Mutating a minibinder against a Gordonia metal-dependent transcriptional regulator

The target is a metal-dependent transcriptional regulator from Gordonia: MTATTPVGADPLAAVSPTMSAFLRTIYNLHEDHVPVRRARIRERLNLSGPTVTQAVARMLDAGLVEDRHGQYLAFTDQGLRVAVVAVRRHRLAERMLTDLLSIPAQHAHAEAMRWGQMIGEETERAIVASLDDPTHSPWGNPIPGLELIGGPESVFVEPDLLYQLGPPGSTVTALVRSISEDTQDDPEIADALVGAGIVPGAQLKITVGEAAFELRGLGRYDLPVKSAHMVRVDVLE

The starting minibinder is: DDEELFELLLKLYAELKELLEKLESGEADSEEEMEELEEEFKEKALEFVEVFKELKNRSYGFANKNKLLYHRFQEIRDQDN

Backbone model:
Amino acid sequence: MTATTPVGADPLAAVSPTMSAFLRTIYNLHEDHVPVRRARIRERLNLSGPTVTQAVARMLDAGLVEDRHGQYLAFTDQGLRVAVVAVRRHRLAERMLTDLLSIPAQHAHAEAMRWGQMIGEETERAIVASLDDPTHSPWGNPIPGLELIGGPESVFVEPDLLYQLGPPGSTVTALVRSISEDTQDDPEIADALVGAGIVPGAQLKITVGEAAFELRGLGRYDLPVKSAHMVRVDVLE
Amino acid sequence: DDEELFELLLKLYAELKELLEKLESGEADSEEEMEELEEEFKEKALEFVEVFKELKNRSYGFANKNKLLYHRFQEIRDQDN
């Protein structure tokens, strides 16, 4: 048997950085339980309608996504495999920047996108081997597909979502599980959450309001109801 | 030698920073040059991670060296001024 034979070809070899960003965004919309519509992609990437339309057409033509009755996009099997690699590289790059280079998590996101587009599987394996616990991003998001590169298999447990906490007036205590990727794209929001102590593992007191969730860690942040996906928690009794 | 690994790590980081800037600026004159820069980044990124892993595995008192690395990385990130 040969000394080494890579497991599969690099799925990102023929995928542009722009296409990689679209695939990661679609993956993140799935994580956030948001139907993948062109308008949501446009909002997340802050791109023009025509630009999104062209990119979606390219993804359809490449067999990476399917259009479900003009209502939303879904990954094909191939598209999901490519998206997993793109997200895995992004989140491993985040861990490298935070754990190895000591960059604060709220500042690492943009650089991680650049590194993730440039590194290969050999570097991914090296990052995994250099980390004590390589299963989650610095923001608490599971790193998918680690088992495909010799890392540990991620165990997914459904988080508690803010819109499920009860009617306005309800108060719960919860632990922060994770912060969504689109939140990390907004430095002002990311800095505000970190400044209020709303980070993975922190305990919060959450008050459900009509228009917003009052999140109390070390400080207070009022999260609009439309942004409920941004913070995922585990409710404590 | 741990000190040699430490200095190599800093050198590799500085080179990676320069490569990333070139890749992002569009300075490459051709598709071929862009591919060469991308391959160089990939090779150096792997080397950087491997050197860091080696230093971590071998060093008694790694936490103190990590503090020194943090300060030196900050200097490299700020050197443009």

Every structure and binding outcome here comes from prediction, and none has been measured.

1. With L16I and L20I introduced in helix 1, the binder's predicted affinity rises. Position 16 rests against target W115 with either side chain, while I20 keeps the old contact with target R114 and adds M118. Binder A45 also comes to touch W115. Isoleucine's branching may suit this largely hydrophobic patch, though neither mutation can take the credit alone. Both are carried forward.

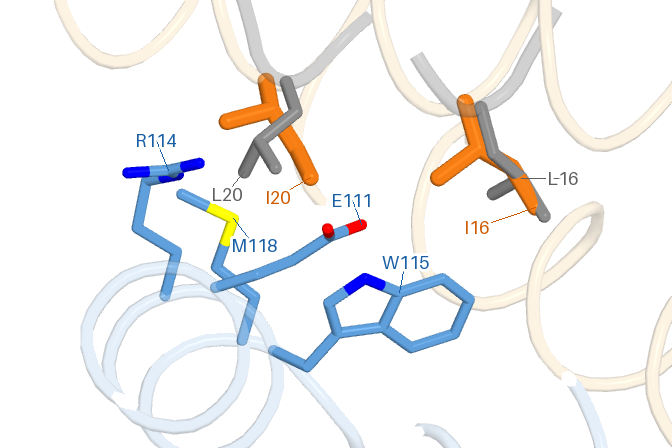
L16I and L20I near target R114, W115 and M118, with old side chains gray, new ones orange and target residues blue. Here and below, any dashes link polar atoms that lie close in one sampled model; the discussion ignores those that don't recur across predictions.

2. Carrying R77D in helix 3, the binder is predicted to bind worse than the best design so far. The long arginine lies against target I103, whereas aspartate makes no lasting contact, probably for lack of reach. Binder F52 picks up target L101, but binder Y13 loses both that leucine and a hydrogen bond to target E111. R77 stays.

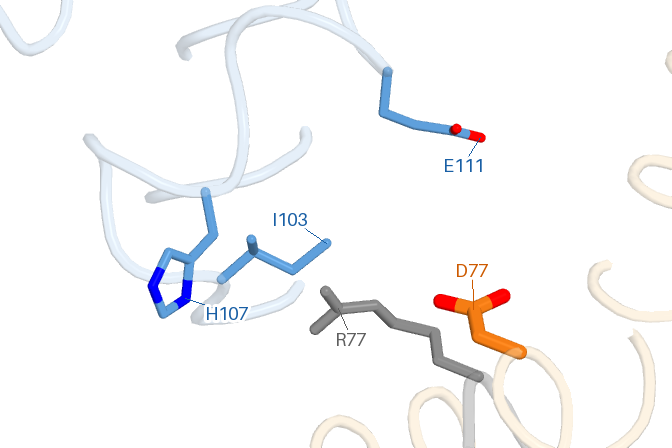
R77D with target I103, H107 and E111.

3. With K42N and K56M in helix 2, the modelled interaction is disfavoured. K42 only grazes the target, while N42 hydrogen-bonds to the backbone of target M118 and G120 and touches I119. Methionine at 56, however, gives up the lysine's salt bridge to target D132 and its hydrogen bond to the S130 backbone. That loss plausibly outweighs the new bonds, and the pair is dropped.

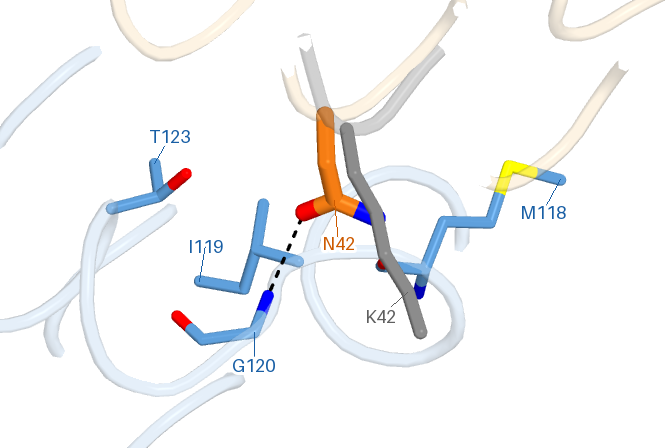
K42N with target M118, I119, G120 and T123.

4. The F41L and K42Q mutant shows a large predicted loss of affinity. It has no reliable pose, so only the old contacts offer clues. In helix 2, F41 spans target W115, M118 and I119, and a smaller leucine may underfill that space. K42 has little contact to lose, but glutamine could still contribute to the drop. Neither is kept.

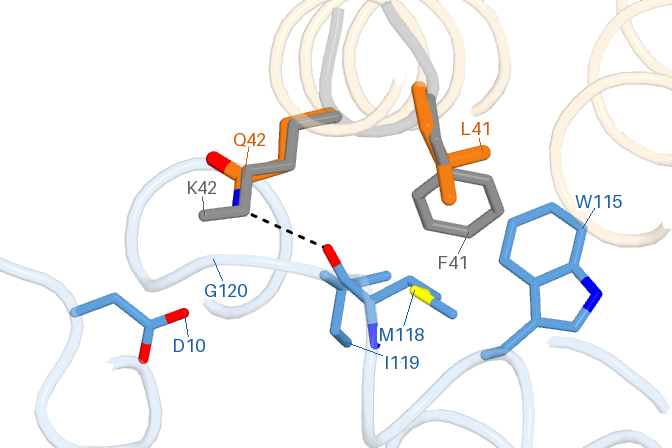
F41L and K42Q near target W115, M118, I119 and G120.

5. The V49I and Y70K mutant is predicted to bind the target worse. In helix 2, I49 keeps valine's contacts with target A126 and I127 and adds M96. In helix 3, K70 hydrogen-bonds to target S102 but lacks the tyrosine's contacts with I103 and P104. Hydrogen bonds from binder Y13 to target E111 and binder N66 to target S102 also disappear. Either mutation could be responsible, and both are set aside.

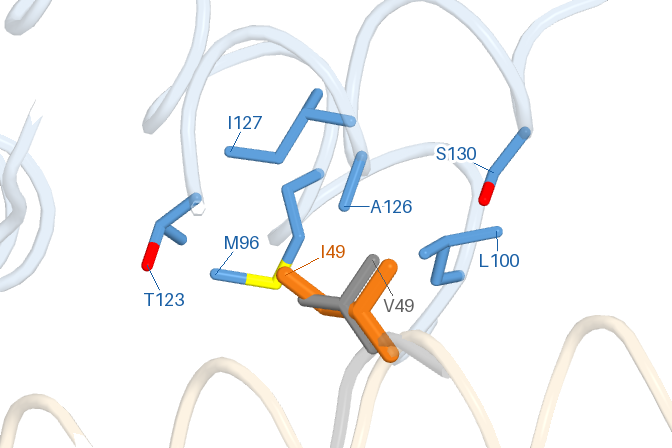
V49I among target M96, L100, A126 and I127.

6. L46E with K56E, both in helix 2, is expected to weaken the complex greatly, and no dependable pose emerges. L46 normally leans against target E122, and K56 pairs with target D132. Each new glutamate would therefore face another acidic side chain, making charge repulsion a likely explanation. The best design so far stands.

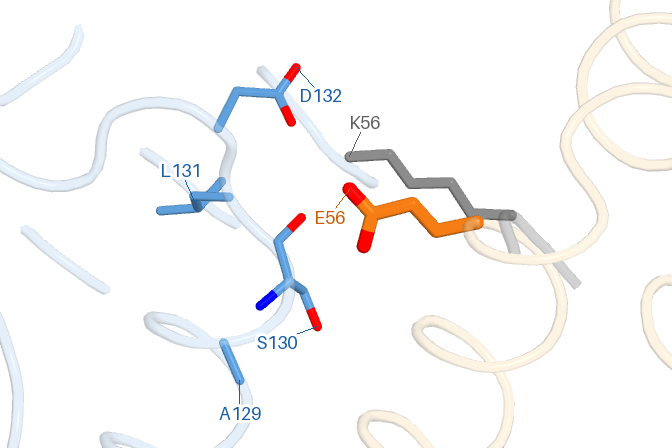
K56E laid onto the earlier design's pose, near target S130 and D132.

7. With F41W in helix 2 and N66M in helix 3, predicted affinity falls steeply, and the binder cannot be placed with confidence. Tryptophan may be too bulky for the site F41 occupies against target W115, M118 and I119. Methionine also cannot replace the hydrogen bond from N66 to target S102. The two effects cannot be separated, and both mutations are discarded.

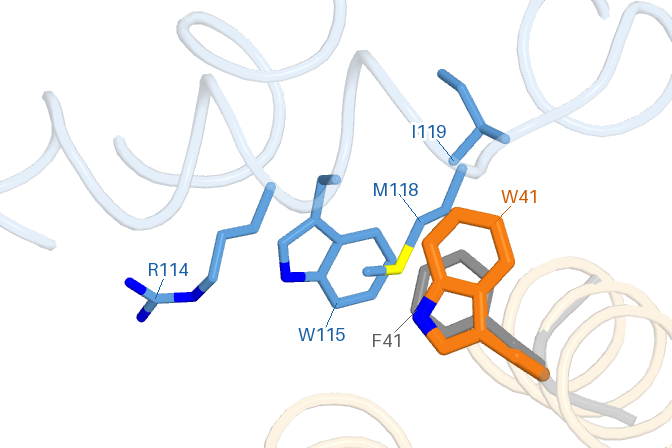
F41W laid onto the earlier design's pose, near target W115, M118 and I119.

8. Carrying K42N and L46I in helix 2, the binder is predicted to bind better than the best design so far. N42 again bonds to the backbone of target M118 and G120 and touches I119, and now also bonds to T123. A short amide seems well matched to this loop. I46 extends the leucine's contact with target E122 to T123 and A126. Binder V49 gains target M96 and L100, and binder E24 gains M118, although binder K56 loses its backbone bond to S130. Both mutations are carried forward.

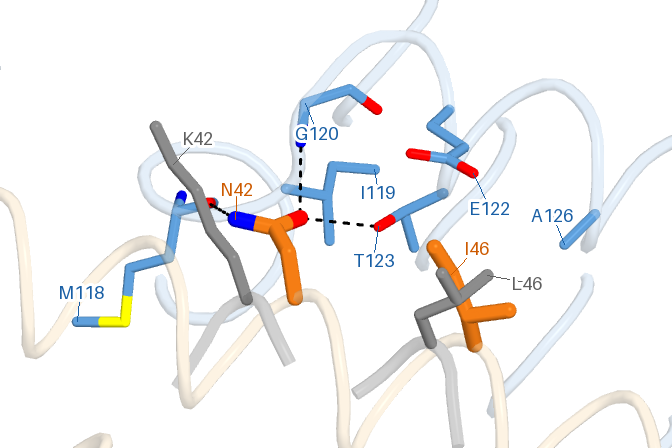
K42N and L46I along target M118, I119, G120, E122, T123 and A126.

9. With Y70K alone, the modelled interaction is favoured. The local contacts do not explain this: tyrosine touches target S102, I103 and P104, and lysine only S102. Elsewhere, binder F48 gains target L100 and binder R77 bonds to the L101 backbone, so the binder may settle differently. It also loses the Y13 and N66 hydrogen bonds and I20's contact with target R114. The drop in mutant 5 may thus reflect V49I or the different background. K70 is kept.

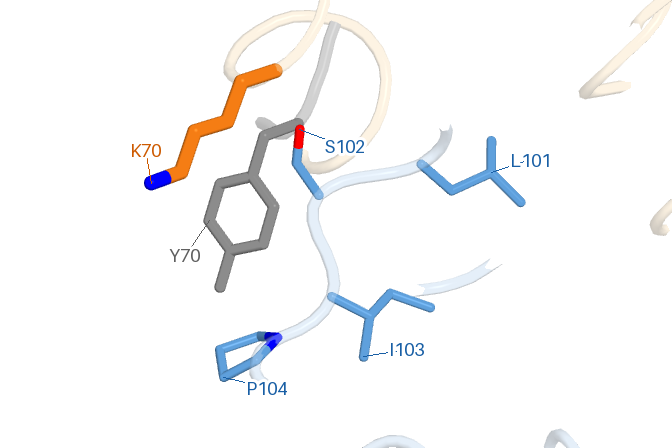
Y70K beside target L101, S102, I103 and P104.

10. The Y13V mutant shows a large predicted loss of affinity. From helix 1, tyrosine reaches target L101, which the short valine hardly brushes. Binder F73 gains target I103, but binder R77 loses its hold on both L101 and I103, and binder E24 leaves M118. The large ring probably supports neighbouring contacts as well as its own. Y13 stays.

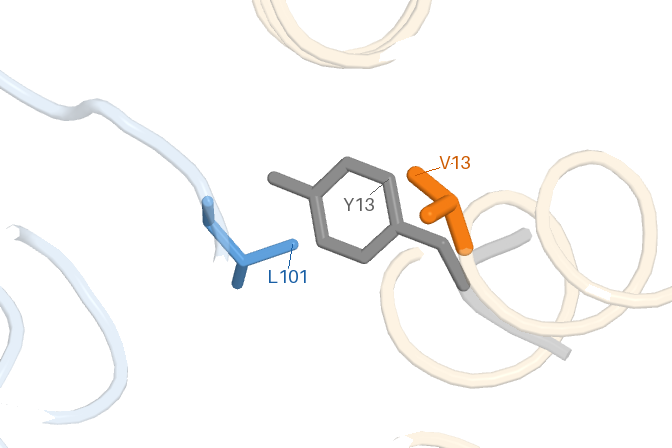
Y13V with target L101.

11. The N42W and V49T mutant is predicted to bind far worse, with no trustworthy pose. Tryptophan is unlikely to reproduce the compact hydrogen bonding of N42 to target M118, G120 and T123. Threonine is about valine's size, but would put a hydroxyl among the nonpolar target residues M96, L100, A126 and I127. Either could be costly, and neither is kept.

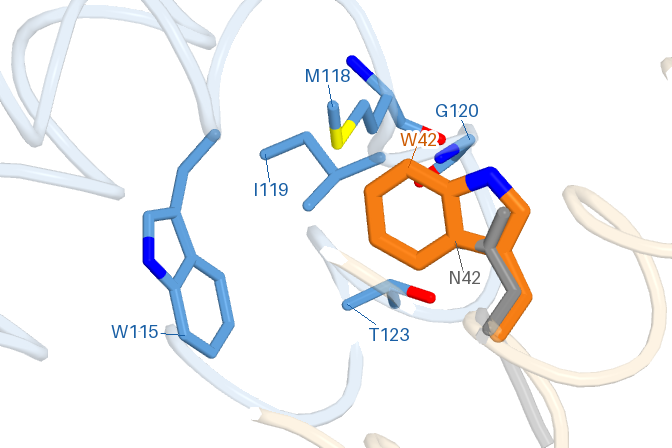
N42W laid onto the earlier design's pose, near target M118, I119, G120 and T123.

12. K56M on its own is expected to weaken the complex. The salt bridge to target D132 is gone and methionine finds no stable partner, while binder A45 regains contact with target W115. This isolates a cost at position 56, most likely the missing positive charge, which also fits mutants 3 and 6. K56 stays.

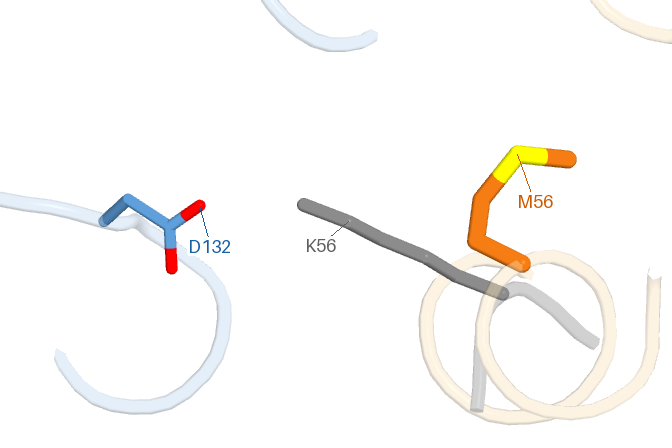
K56M with target D132.

13. With A45Q and I46S introduced in helix 2, predicted affinity falls sharply and the pose becomes uncertain. A45 sits just within reach of target W115 and T123, where a glutamine may not have room. Serine would offer little of the surface that I46 lays against target E122, T123 and A126. Crowding, lost packing or both could be responsible, and the pair is dropped.

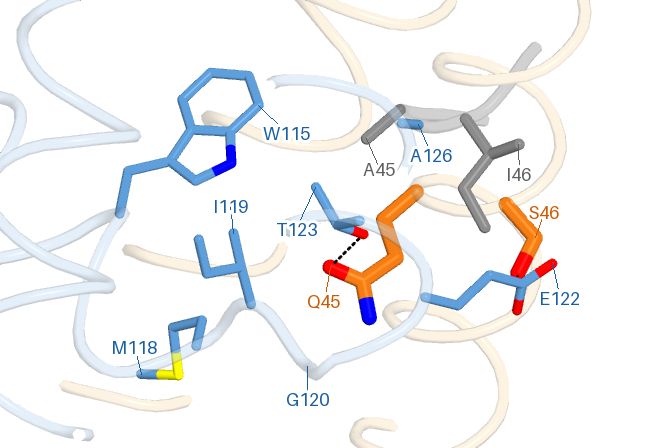
A45Q and I46S near target W115, E122, T123 and A126.

14. Carrying F48Y in helix 2 and F73Y in helix 3, the binder is predicted to bind much worse than the best design so far. Y48 keeps its contacts with target M96, L100 and L101 and adds a bond to the L100 backbone. Y73 trades target L101 for I103 and a hydrogen bond to E111. Meanwhile, binder K53 and R77 lose their backbone bonds to target A129 and L101, and binder E24 leaves M118. The hydroxyls may shift the fit and be costly to bury, so new hydrogen bonds need not mean a gain. Both phenylalanines stay.

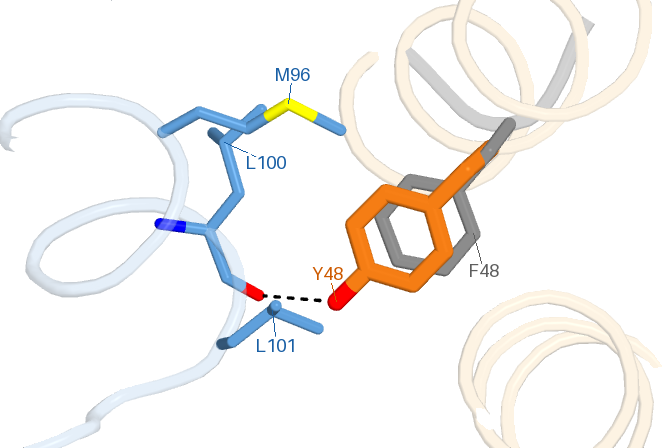
F48Y with target M96, L100 and L101.

15. With F73A, the modelled interaction is disfavoured. Alanine scarcely reaches target L101, which the ring had covered. Binder F48 loses target L100, and binder V49 loses M96 and L100. Helix 1 gains contacts, with Y13 meeting target E111 and W115 and K17 forming a salt bridge to E111, but these apparently do not make up for the lost hydrophobic packing. F73 stays.

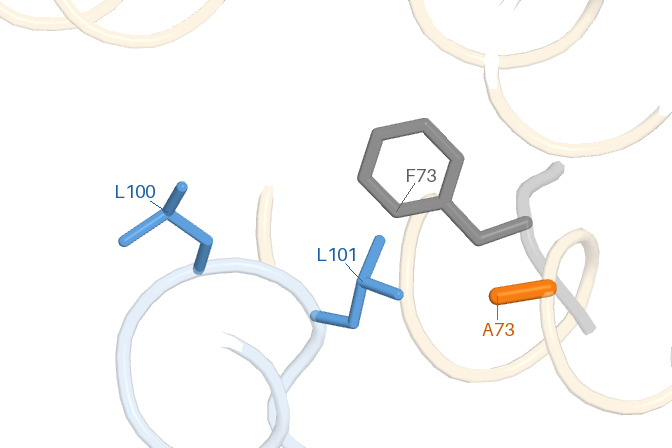
F73A with target L100 and L101.

16. The double reversion I20L and K70Y shows a predicted loss of affinity. The direct contacts do not account for it, since position 20 still touches target W115 and M118, and position 70 still touches S102. Binder N66 regains its bond to S102, but binder E24, F48 and R77 lose contacts with target M118, L100 and the L101 backbone, respectively. The last two arrived with Y70K, which suggests position 70 contributes. I20 and K70 remain.

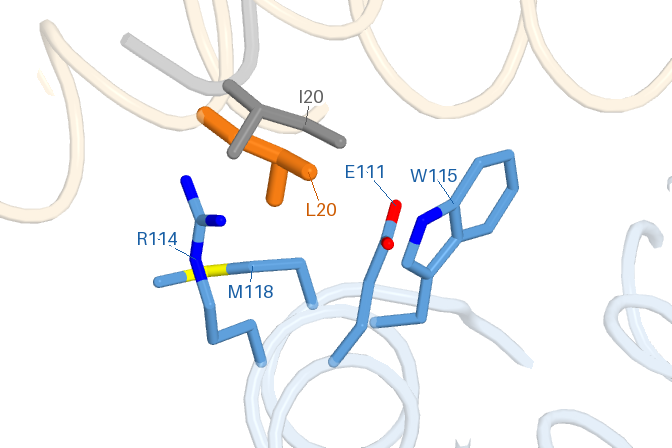
I20L near target R114, W115 and M118.

17. The A45E and K70E mutant is predicted to bind far worse and yields no credible pose. Glutamate at 45 would push a larger, charged side chain toward target W115 and T123, echoing the possible crowding in mutant 13. At 70, it reverses the charge beside target S102. Neither effect is isolated, and both mutations are discarded.

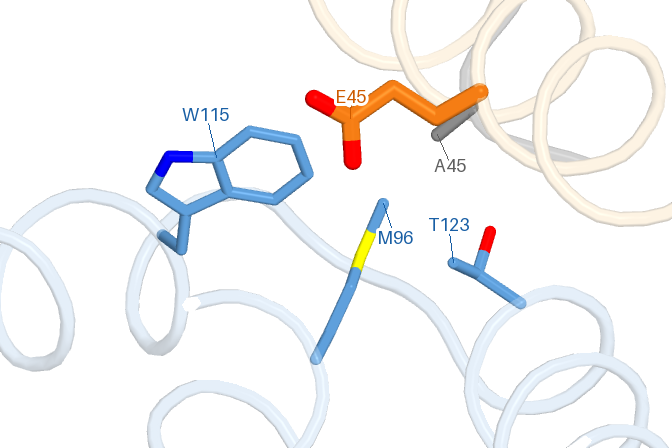
A45E laid onto the earlier design's pose, near target M96, W115 and T123.

18. Y13M with N42H is expected to weaken the complex severely, and the binder's position is again unresolved. Methionine removes the ring that lies against target L101. Histidine can form hydrogen bonds, but its ring may not match asparagine's geometry at target M118, G120 and T123. Neither mutation is kept.

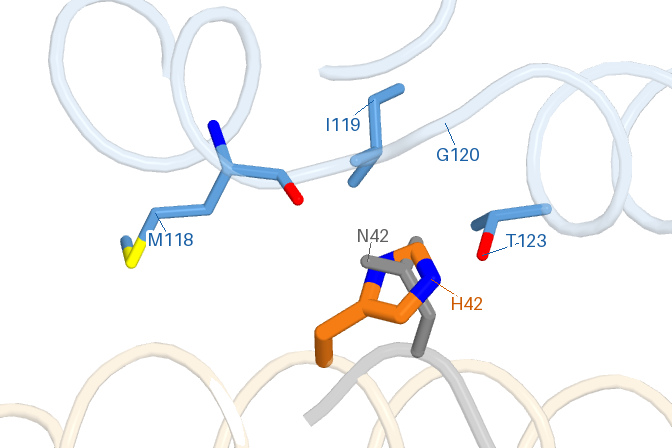
N42H laid onto the earlier design's pose, near target M118, I119, G120 and T123.

The best design overall is mutant 9, carrying L16I, L20I, K42N, L46I and Y70K. It has a confidently modelled interface and is predicted to bind far better than the start: DDEELFELLLKLYAEIKELIEKLESGEADSEEEMEELEEEFNEKAIEFVEVFKELKNRSYGFANKNKLLKHRFQEIRDQDN

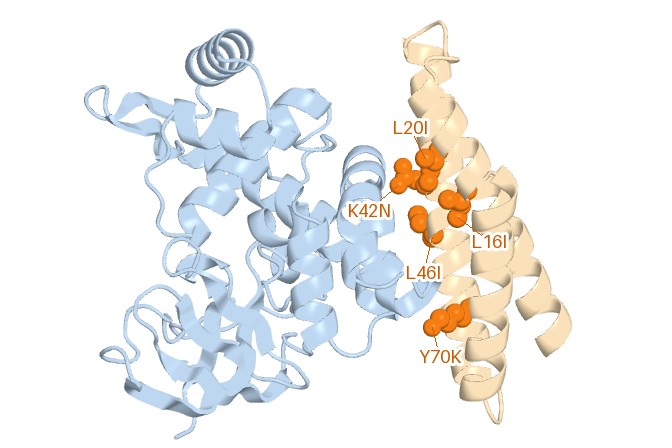
The final complex, with the target pale blue, the binder pale orange and the side chains that differ from the start as orange spheres.

For this target, the predictions favour close hydrophobic packing on two patches. Binder I16, I20, L23 and F41 cover the one around target W115 and M118. Binder Y13, F48, V49, F52 and F73 cover the one around target M96, L100 and L101, with I46 and V49 extending the contact along the target helix bearing A126. The single mutants support keeping large aromatic rings at 13 and 73.

Among polar residues, the predictions favour asparagine at binder position 42 for the target backbone at M118 and G120, lysine at 56 for target D132, lysine at 70 beside target S102, and a long arginine at 77 for target L101 and I103. Binder E24 also pairs with target R114, though it is never mutated here.

The clearest things to avoid are shrinking binder positions 13, 73 or 77 and removing the charge at 56. On the weaker evidence of double mutants, the predictions also disfavour resizing F41, enlarging A45, putting rings at 42, adding hydroxyls at 46, 48, 49 or 73, and placing acidic side chains opposite target E122 and D132.